# Replacements in an antibody Fv against SSC5D

The starting design is an antibody Fv modelled against SSC5D, a soluble scavenger receptor cysteine-rich domain-containing protein from Clupeocephala.

Target sequence: GKEWCLFWTRIWTLNIRLVNGISTCSGRVEVFRDGQWGTVFDDGWDLTDAAVVCREMGCGDAIEAIGGAYFGQGAGQIFMGSVNCLGNETILSACESRRKGMYDHSKDAGVICDRK

Starting design: VH: EVQLQQSGPELVQPGASVKISCKTSGYPFDLLRIHWVKQSHGKSLEWIGGIQIYKDEISYKQSFKDKATLTVDKSSSTAYMELNSLTSEDSAVYYCATGNLAYWGQGTLVTVSA VL: DILLTQSPAILSVSPGERVSFSCRASQSVRNNLHWFQQRINGSPRLLIEYANSLKSGIPSRFSGSGSGTDFTLTINSVESEDIADYYCQQGYSYPLTFGSGTKLEIK

Predicted starting complex, target first:
């Protein structure tokens, strides 16, 4: 019923977050994997990918995909690179990607979503 | 939310130039990608080009490379498109758009008189 | 350039009918195909992005389907306010391109 749907959605935790943005719906994209937060590399990072992130965050439409660590460098592992979303995925982790073996955060990816 | 306000209609003579403005608000201008689109009367939409502002990265459709010039003024959060050497074939409504074409200006009618 | 072919050029239907708009790309655009509505004297309005993702604020009677080269926009039950031109647009590669449009008329 309605009560159970609300309870279920409240306990479901997101495996992504937006950090150091101008609002809660913008910032560096970080992903939770292997018990820790890491970042996304900006190679091939585009509006198609940003749309998936904004939708997963409940942040409406994507305005722009941002790279070059515009929202600051993160830390930890770079869990996703060469991200190649189709655009209609419900979560970022469902998009095609490759894990990067590098730790240079000068190319950390971010997004700007329409919802503030 | 992102808003785009375009300059008003233009009536110009053949051979002249026109510069259309697109003032944005609602998000940092530097982070936007602005597209320009032409629509001739009774015809479909035709992409002219676009500019990713923080990268200063400009792309043009080949047929518009010698017709249109895209510029920006960051201090006024305004994008511009200049059309040169106007002919009757340039008479159209011109739009600016951003957010992967989700947000559009109201359009600017350019009429090139005979 | 990726050519988008829309058919038919004109759809004439009665209120309440289900209508479908076709868009075929000259090469695969994967899911990077979008649908716009344009009413007379209006700016284009994005309805569906990435083949089937309904934009916020767009009525649920609109839906999209397809991938690769063949795409369909559907209005489940046409209303008078849906009188407009409808365009598909691909964002897969530059130059961005639009279809020639389908005009929806209410008879």
């Amino acid at each position: 019923g309605k009560e159970w749907c609300l309870f279920w959605t409240r306990i479901w935790t997101l495996n992504i977050r937006l950090v150091n943005g101008i609002s809660t719906c913008s910032g560096r994209v970080e992903v939770f994997r292997d018990g820790q937060w890491g970042t996304v590399f900006d190679d091939g990072w585009d509006l198609t990918d940003a749309a998936v992130v904004c939708r997963e965050m409940g942040c409406g439409d994507a305005i722009e995909a941002i790279g070059g660590a515009y929202f600051g460098q993160g830390a930890g592992q770079i869990f996703m690179g060469s991200v190649n979303c189709l655009g209609n995925e419900t979560i970022l982790s469902a998009c095609e990607s490759r894990r990067k073996g590098m730790y240079d955060h000068s190319k950390d990816a971010g997004v700007i979503c329409d919802r503030k | 939310e992102v808003q785009l306000q375009q300059s008003g209609p233009e009536l110009v003579q053949p051979g002249a130039s026109v510069k259309i403005s697109c003032k944005t608000s609602g998000y940092p201008f530097d982070l936007l990608r602005i597209h320009w689109v032409k629509q001739s009367h009774g015809k479909s939409l035709e992409w002219i080009g676009g500019i990713q502002i923080y990268k200063d990265e400009i792309s043009y459709k080949q047929s518009f490379k010698d017709k249109a010039t895209l510029t920006v003024d960051k201090s006024s959060s305004t994008a511009y498109m200049e059309l040169n050497s106007l002919t009757s074939e340039d008479s159209a409504v011109y739009y600016c758009a951003t957010g992967n074409l989700a947000y559009w200006g109201q359009g600017t009618l350019v009429t090139v008189s005979a | 350039d990726i050519l988008l072919t829309q058919s038919p050029a004109i759809l004439s239907v009665s209120p309440g009918e289900r209508v479908s708009f076709s868009c075929r790309a000259s090469q695969s655009v994967r899911n990077n195909l979008h649908w716009f509505q344009q009413r007379i004297n209006g700016s284009p309005r994005l309805l569906i992005e990435y083949a089937n993702s309904l934009k916020s604020g767009i009525p649920s009677r609109f839906s999209g389907s397809g991938s690769g080269t063949d795409f369909t926009l559907t209005i489940n039950s046409v209303e008078s306010e849906d009188i407009a031109d409808y365009y598909c647009q691909q964002g897969y590669s530059y130059p961005l391109t639009f279809g020639s449009g389908t005009k929806l008329e209410i008879k």

Binder residues are marked HC (heavy chain) or LC (light chain) and numbered sequentially along each chain.

HC Y27, P28, L31 and Y54 cover a largely hydrophobic patch formed by target I22, I63, I66, Y70 and I112. LC Y50 lies against target T48 and A51, both in a helix, while LC R30 and N31 reach the target loop spanning N84 to N88. LC K55 forms a salt bridge with target D61.

Every structure and binding effect here is a computed estimate, not a measurement.

## Step 1: HC P28D and HC Y54R

Does predicted binding go up, down or stay flat with HC P28D and HC Y54R?

Result: Down. Beforehand, the proline touches target I22, and the tyrosine rests on target I66 and hydrogen bonds to the G67 backbone. Charged side chains may suit these hydrophobic neighbours poorly, but the variant cannot be placed reliably, and neither replacement is tested alone. The starting design remains the running best.

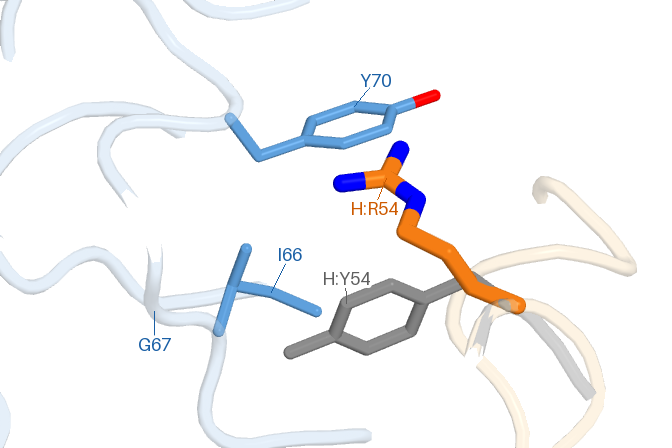
HC Y54R laid onto the earlier pose, with the old side chain gray, the new one orange, and target I66, G67 and Y70 blue. Dashes in these pictures mark polar contacts in a single prediction; a bond that most other predictions lack is treated as absent in the text.

## Step 2: LC N52D

Is LC N52D predicted to bind at least as well as the running best?

Result: No, it falls short. The asparagine only grazes target N88, and the aspartate variant has no dependable pose, so the contacts do not explain the loss. The replacement is dropped.

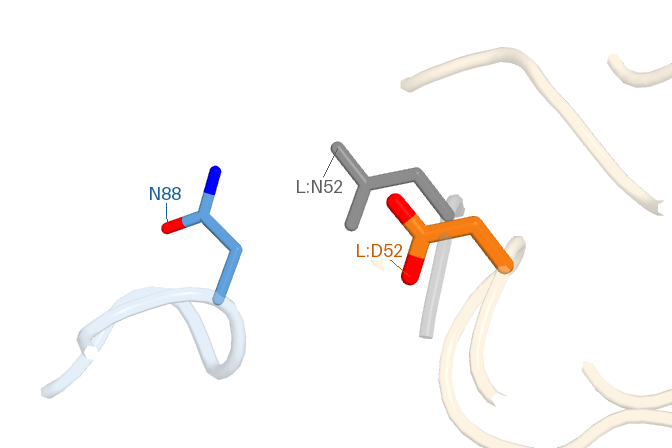
LC N52D beside target N88.

## Step 3: LC S53R

What is the modelled binding outcome of LC S53R?

Result: Improved binding. Serine scarcely reaches target R55 and N88. Arginine lies along both and hydrogen bonds to the backbone of target N88 and E89, while HC Q52 gains a hydrogen bond to target E64. The longer reach apparently outweighs the like charge of target R55. This variant becomes the running best.

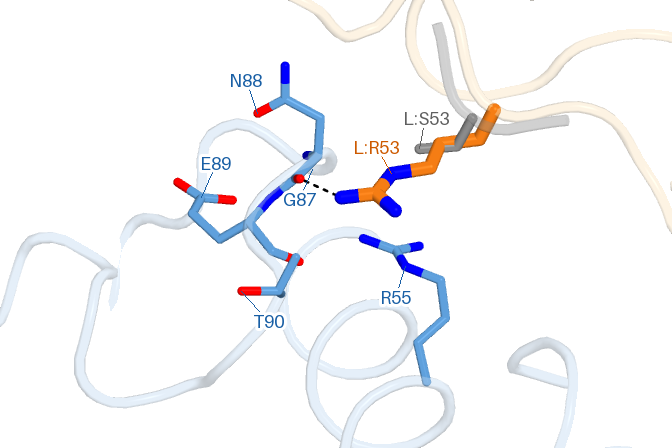
LC S53R with target R55, G87, N88, E89 and T90.

## Step 4: HC N100R and LC N31R

Is a variant with HC N100R and LC N31R worth synthesizing for tighter binding?

Result: Probably not; predicted binding looks unchanged. HC R100 touches target L47 just as the asparagine does. LC R31 leans on target N88, replacing a hydrogen bond there and a contact with target L86. Neither arginine finds an acidic partner, which may explain the lack of gain, and neither is kept.

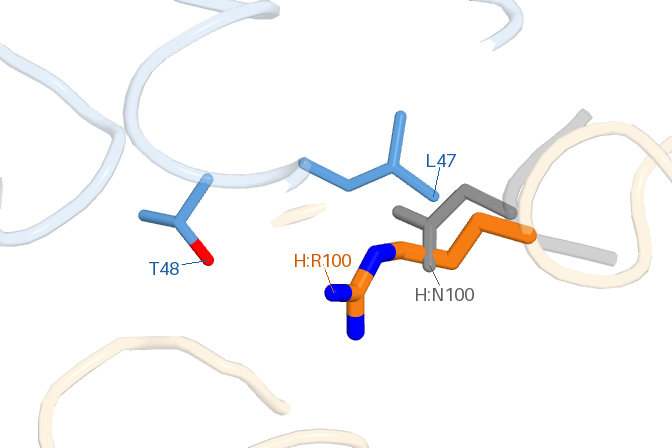
HC N100R near target L47 and T48.

## Step 5: LC Y50V

What happens to computed affinity when LC Y50V is introduced?

Result: It falls. The tyrosine spans target T48, A51 and G87, whereas valine holds no lasting contact. The hydrogen bonds from HC Q52 to target E64 and from LC R53 to target E89 also disappear. Valine is probably too short to bridge helix and loop, and the tyrosine stays.

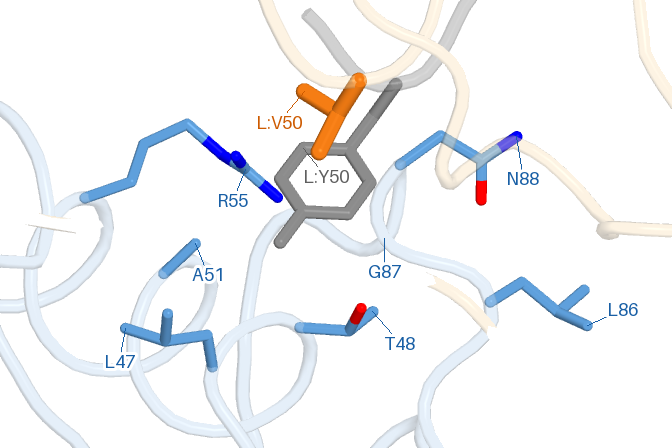
LC Y50V among target residues including T48, A51, G87 and N88.

## Step 6: LC R30I

Could LC R30I weaken the interaction?

Result: Yes, it is predicted to. Isoleucine keeps the contact with target L86 but cannot make arginine's hydrogen bond to target N84. Elsewhere, LC Y50 leaves target G87, and LC R53 trades its bond to the target N88 backbone for a salt bridge with D61. The cost may come from this wider rearrangement. The arginine stays.

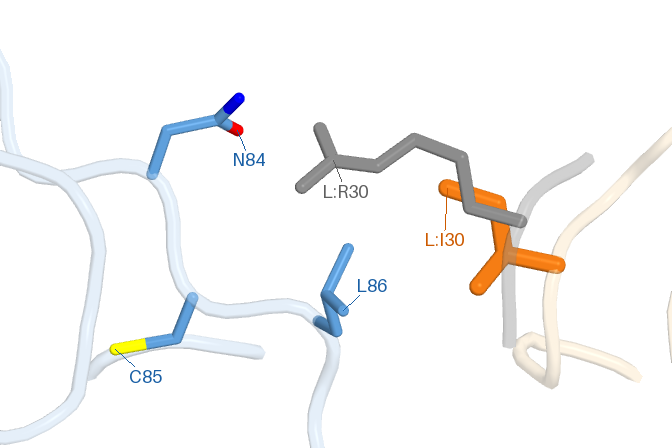
LC R30I with target N84, C85 and L86.

## Step 7: HC D30Y and HC Q52R

Up, down or flat: where do HC D30Y and HC Q52R take predicted binding?

Result: Up, by a large margin. HC R52 keeps glutamine's hydrogen bond to the target A65 backbone and turns the hydrogen bond with target E64 into a closely packed salt bridge. HC Y30 merely brushes target Y70, giving up aspartate's hydrogen bond. The salt bridge is a plausible cause, though this step cannot divide the credit. Both replacements join the running best.

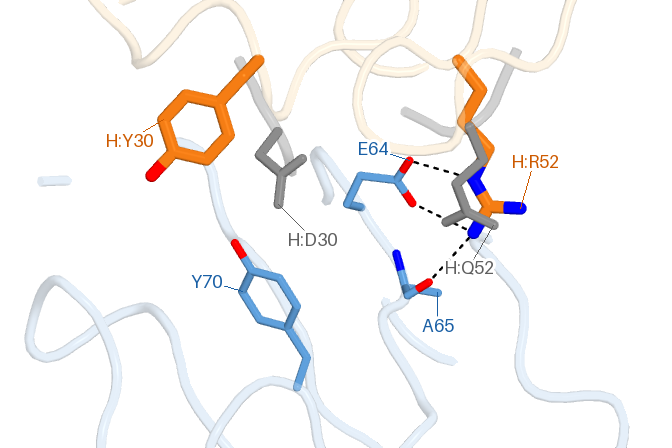
HC Q52R and HC D30Y with target E64, A65 and Y70.

## Step 8: LC N31R

Does LC N31R clear the bar set by the running best?

Result: Yes, it matches it in predicted binding. Asparagine and arginine both rest against target L86, so the extra length and charge seem to add nothing. The replacement is not kept.

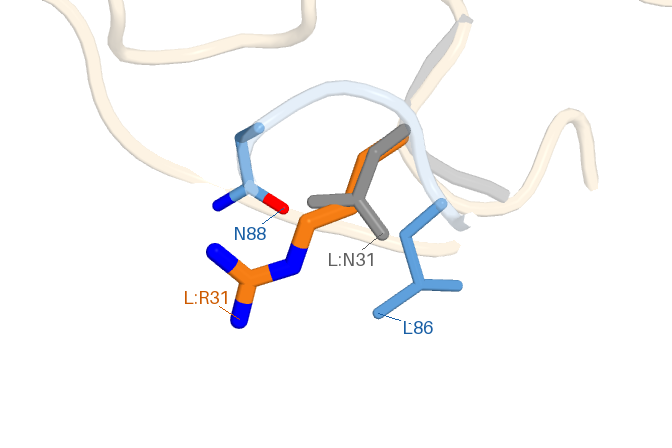
LC N31R beside target L86 and N88.

## Step 9: HC Y103K and LC R30G

How does modelled binding respond to HC Y103K with LC R30G?

Result: It is about unchanged. The tyrosine's hydrogen bonds to target D61 and D114 vanish, as does the arginine's hold on target N84 and L86. Neither new residue makes steady contact, although LC N31 gains a hydrogen bond to target N88. The contacts do not explain why these losses are tolerated. The running best stands.

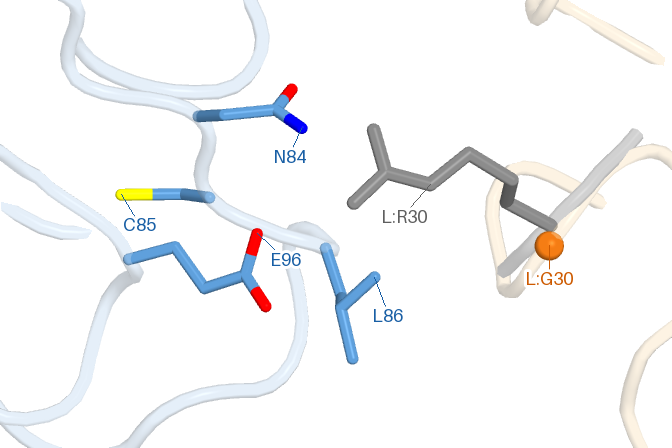
LC R30G with target N84, C85, L86 and E96.

## Step 10: LC N52D

On the present running best, is LC N52D worth making for tighter binding?

Result: Probably not; computed binding stays similar. Both side chains touch target N88 and hydrogen bond to it, and the replacement is left out. Its different outcome in step 2 suggests that its effect depends on the surrounding design.

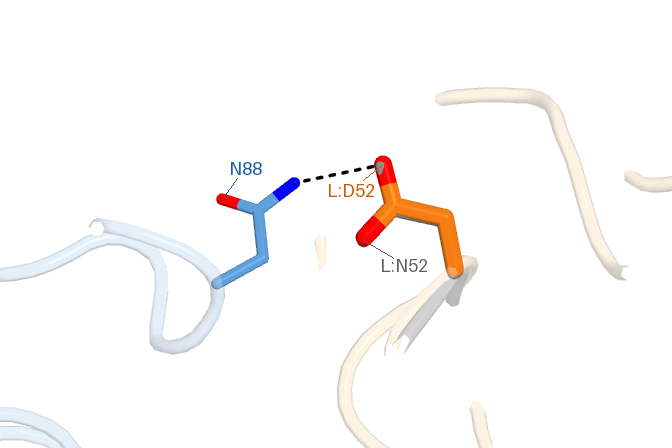
LC N52D next to target N88.

## Step 11: HC Y30W and HC R33A

What happens to predicted affinity with HC Y30W and HC R33A?

Result: It falls. Tryptophan, like tyrosine, only skims target Y70. HC R33 lies against target L47 and forms a salt bridge with E64, which alanine hardly reaches. Losing that bridge is a plausible cause, but the replacements are not separated here. Both are dropped.

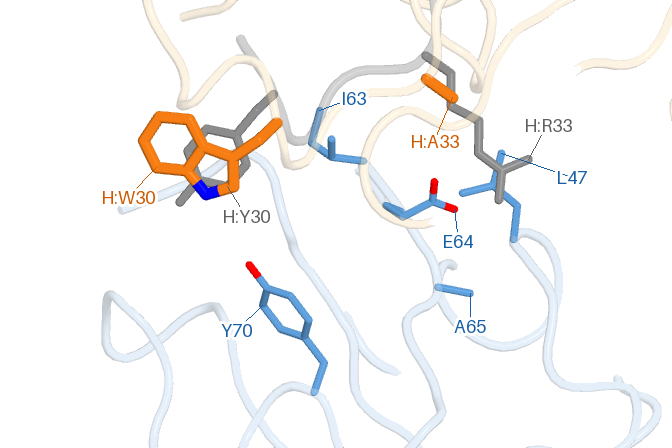
HC R33A and HC Y30W with target L47, I63, E64, A65 and Y70.

## Step 12: HC R52L

Could HC R52L loosen the binder's hold, or would it stay similar or tighten?

Result: It is predicted to loosen greatly. Leucine still touches target E64 but supplies neither the salt bridge nor the hydrogen bond to the target A65 backbone. This suggests that the position needs arginine's polar, charged tip as well as bulk. The arginine stays.

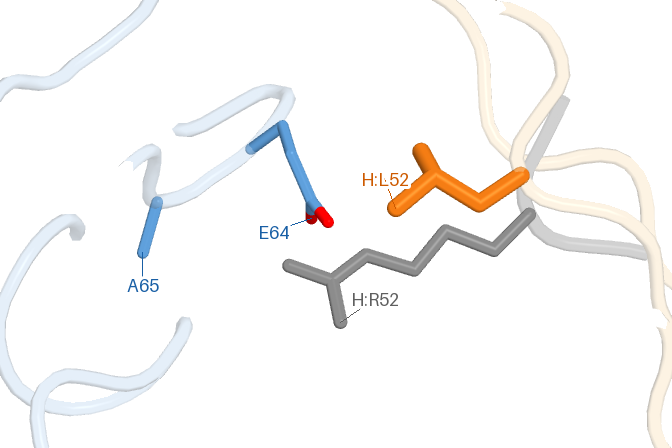
HC R52L beside target E64 and A65.

## Step 13: HC L31Y and LC Y50K

Is expected binding up, down or flat with HC L31Y and LC Y50K?

Result: Far down. In the running best, the leucine meets target I112, and the tyrosine covers target T48, A51, G87 and N88. The variant has no trustworthy pose. A cost for removing the LC ring would fit step 5, but HC L31Y may contribute too. Neither is kept.

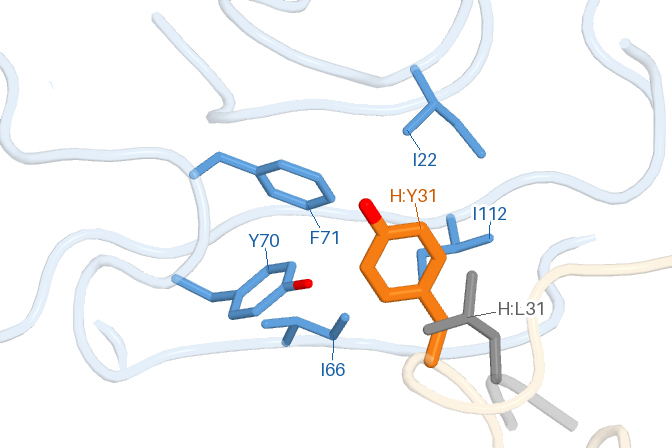
HC L31Y among target I22, I66, Y70, F71 and I112.

## Step 14: LC N31A

Is LC N31A expected to bind at least as well as the running best?

Result: Yes, and it surpasses it. Alanine retains asparagine's contact with target L86, and the backbone of LC Y50 gains a hydrogen bond to target N88. A small side chain may let this target loop settle in a way that asparagine and arginine do not. This variant becomes the running best.

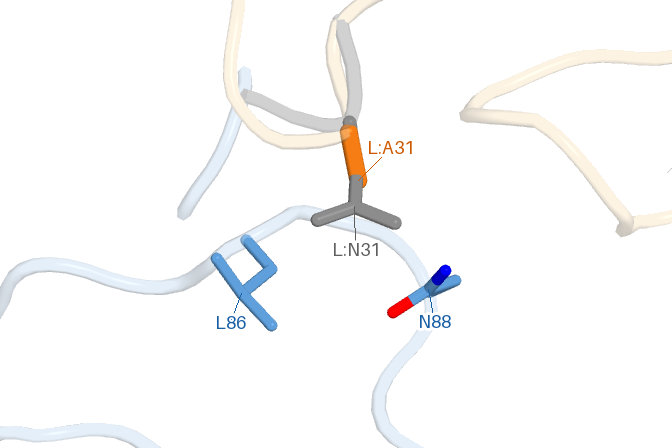
LC N31A beside target L86 and N88.

## Step 15: HC R33K

What is the computed binding outcome of HC R33K?

Result: Severely impaired binding. Lysine preserves the charge, yet loses arginine's contact with target L47 and its salt bridge with target E64. Arginine's longer reach and broad guanidinium group probably matter here, and it stays.

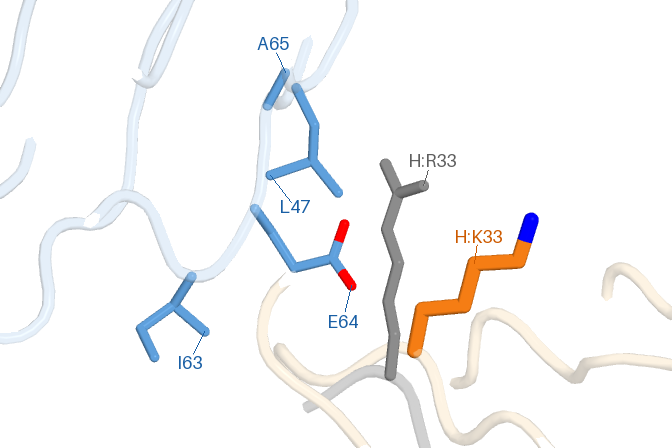
HC R33K with target L47, I63, E64 and A65.

## Step 16: HC I58T

Would HC I58T be worth synthesizing for tighter binding?

Result: Probably not; predicted binding is about the same. Neither isoleucine nor threonine is in steady contact with the target, which likely explains the indifference. The replacement is not kept.

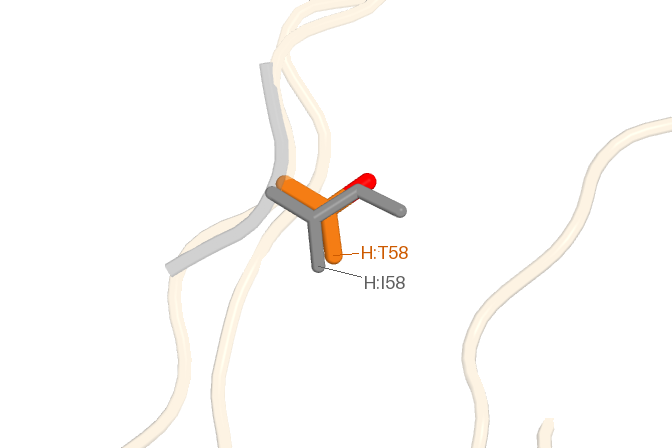
HC I58T, with no target residue close enough to be drawn.

## Step 17: HC R33Y

What does HC R33Y do to modelled affinity?

Result: It falls sharply. The variant cannot be placed with confidence, so its contacts are unknown. Tyrosine offers bulk but cannot reproduce arginine's salt bridge with target E64, a likely reason for the drop. The arginine stays.

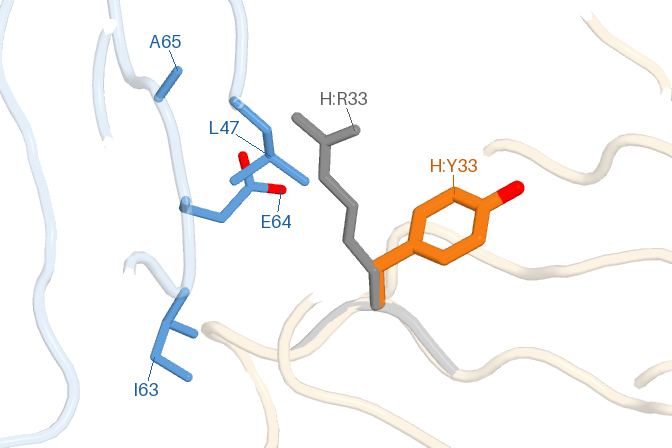
HC R33Y laid onto the earlier pose, with target L47, I63, E64 and A65.

## The overall best: HC D30Y, HC Q52R, LC N31A and LC S53R

The design from step 14 is the overall best. It has a confidently modelled interface and is predicted to bind far better than the start.

Its sequence: VH: EVQLQQSGPELVQPGASVKISCKTSGYPFYLLRIHWVKQSHGKSLEWIGGIRIYKDEISYKQSFKDKATLTVDKSSSTAYMELNSLTSEDSAVYYCATGNLAYWGQGTLVTVSA VL: DILLTQSPAILSVSPGERVSFSCRASQSVRANLHWFQQRINGSPRLLIEYANRLKSGIPSRFSGSGSGTDFTLTINSVESEDIADYYCQQGYSYPLTFGSGTKLEIK

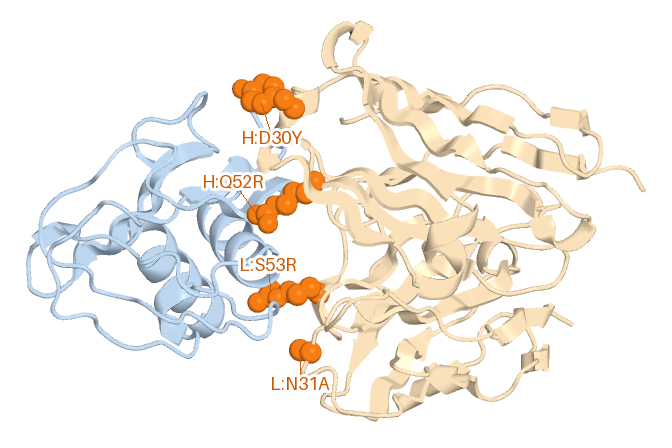
The whole final complex, with the target pale blue, the binder pale orange, and side chains that differ from the start as orange spheres.

## What does this target want from a binder?

The predictions favor arginines at HC 33 and HC 52, both paired with target E64. On the light chain they favor tyrosine at LC 50 between the target's helix and loop, arginine at LC 53 reaching the target N88 backbone, and a small alanine at LC 31 beside target L86. HC Y27, L31 and Y54 cover the target's isoleucines, which suggests keeping them hydrophobic or aromatic, though none is replaced alone.

The predictions argue against lysine or tyrosine at HC 33, leucine at HC 52, valine at LC 50 and isoleucine at LC 30. Paired replacements also cast doubt on alanine at HC 33, lysine at LC 50 and charges over the hydrophobic patch. Added arginine appears to help only where it reaches an acidic side chain or the target's backbone.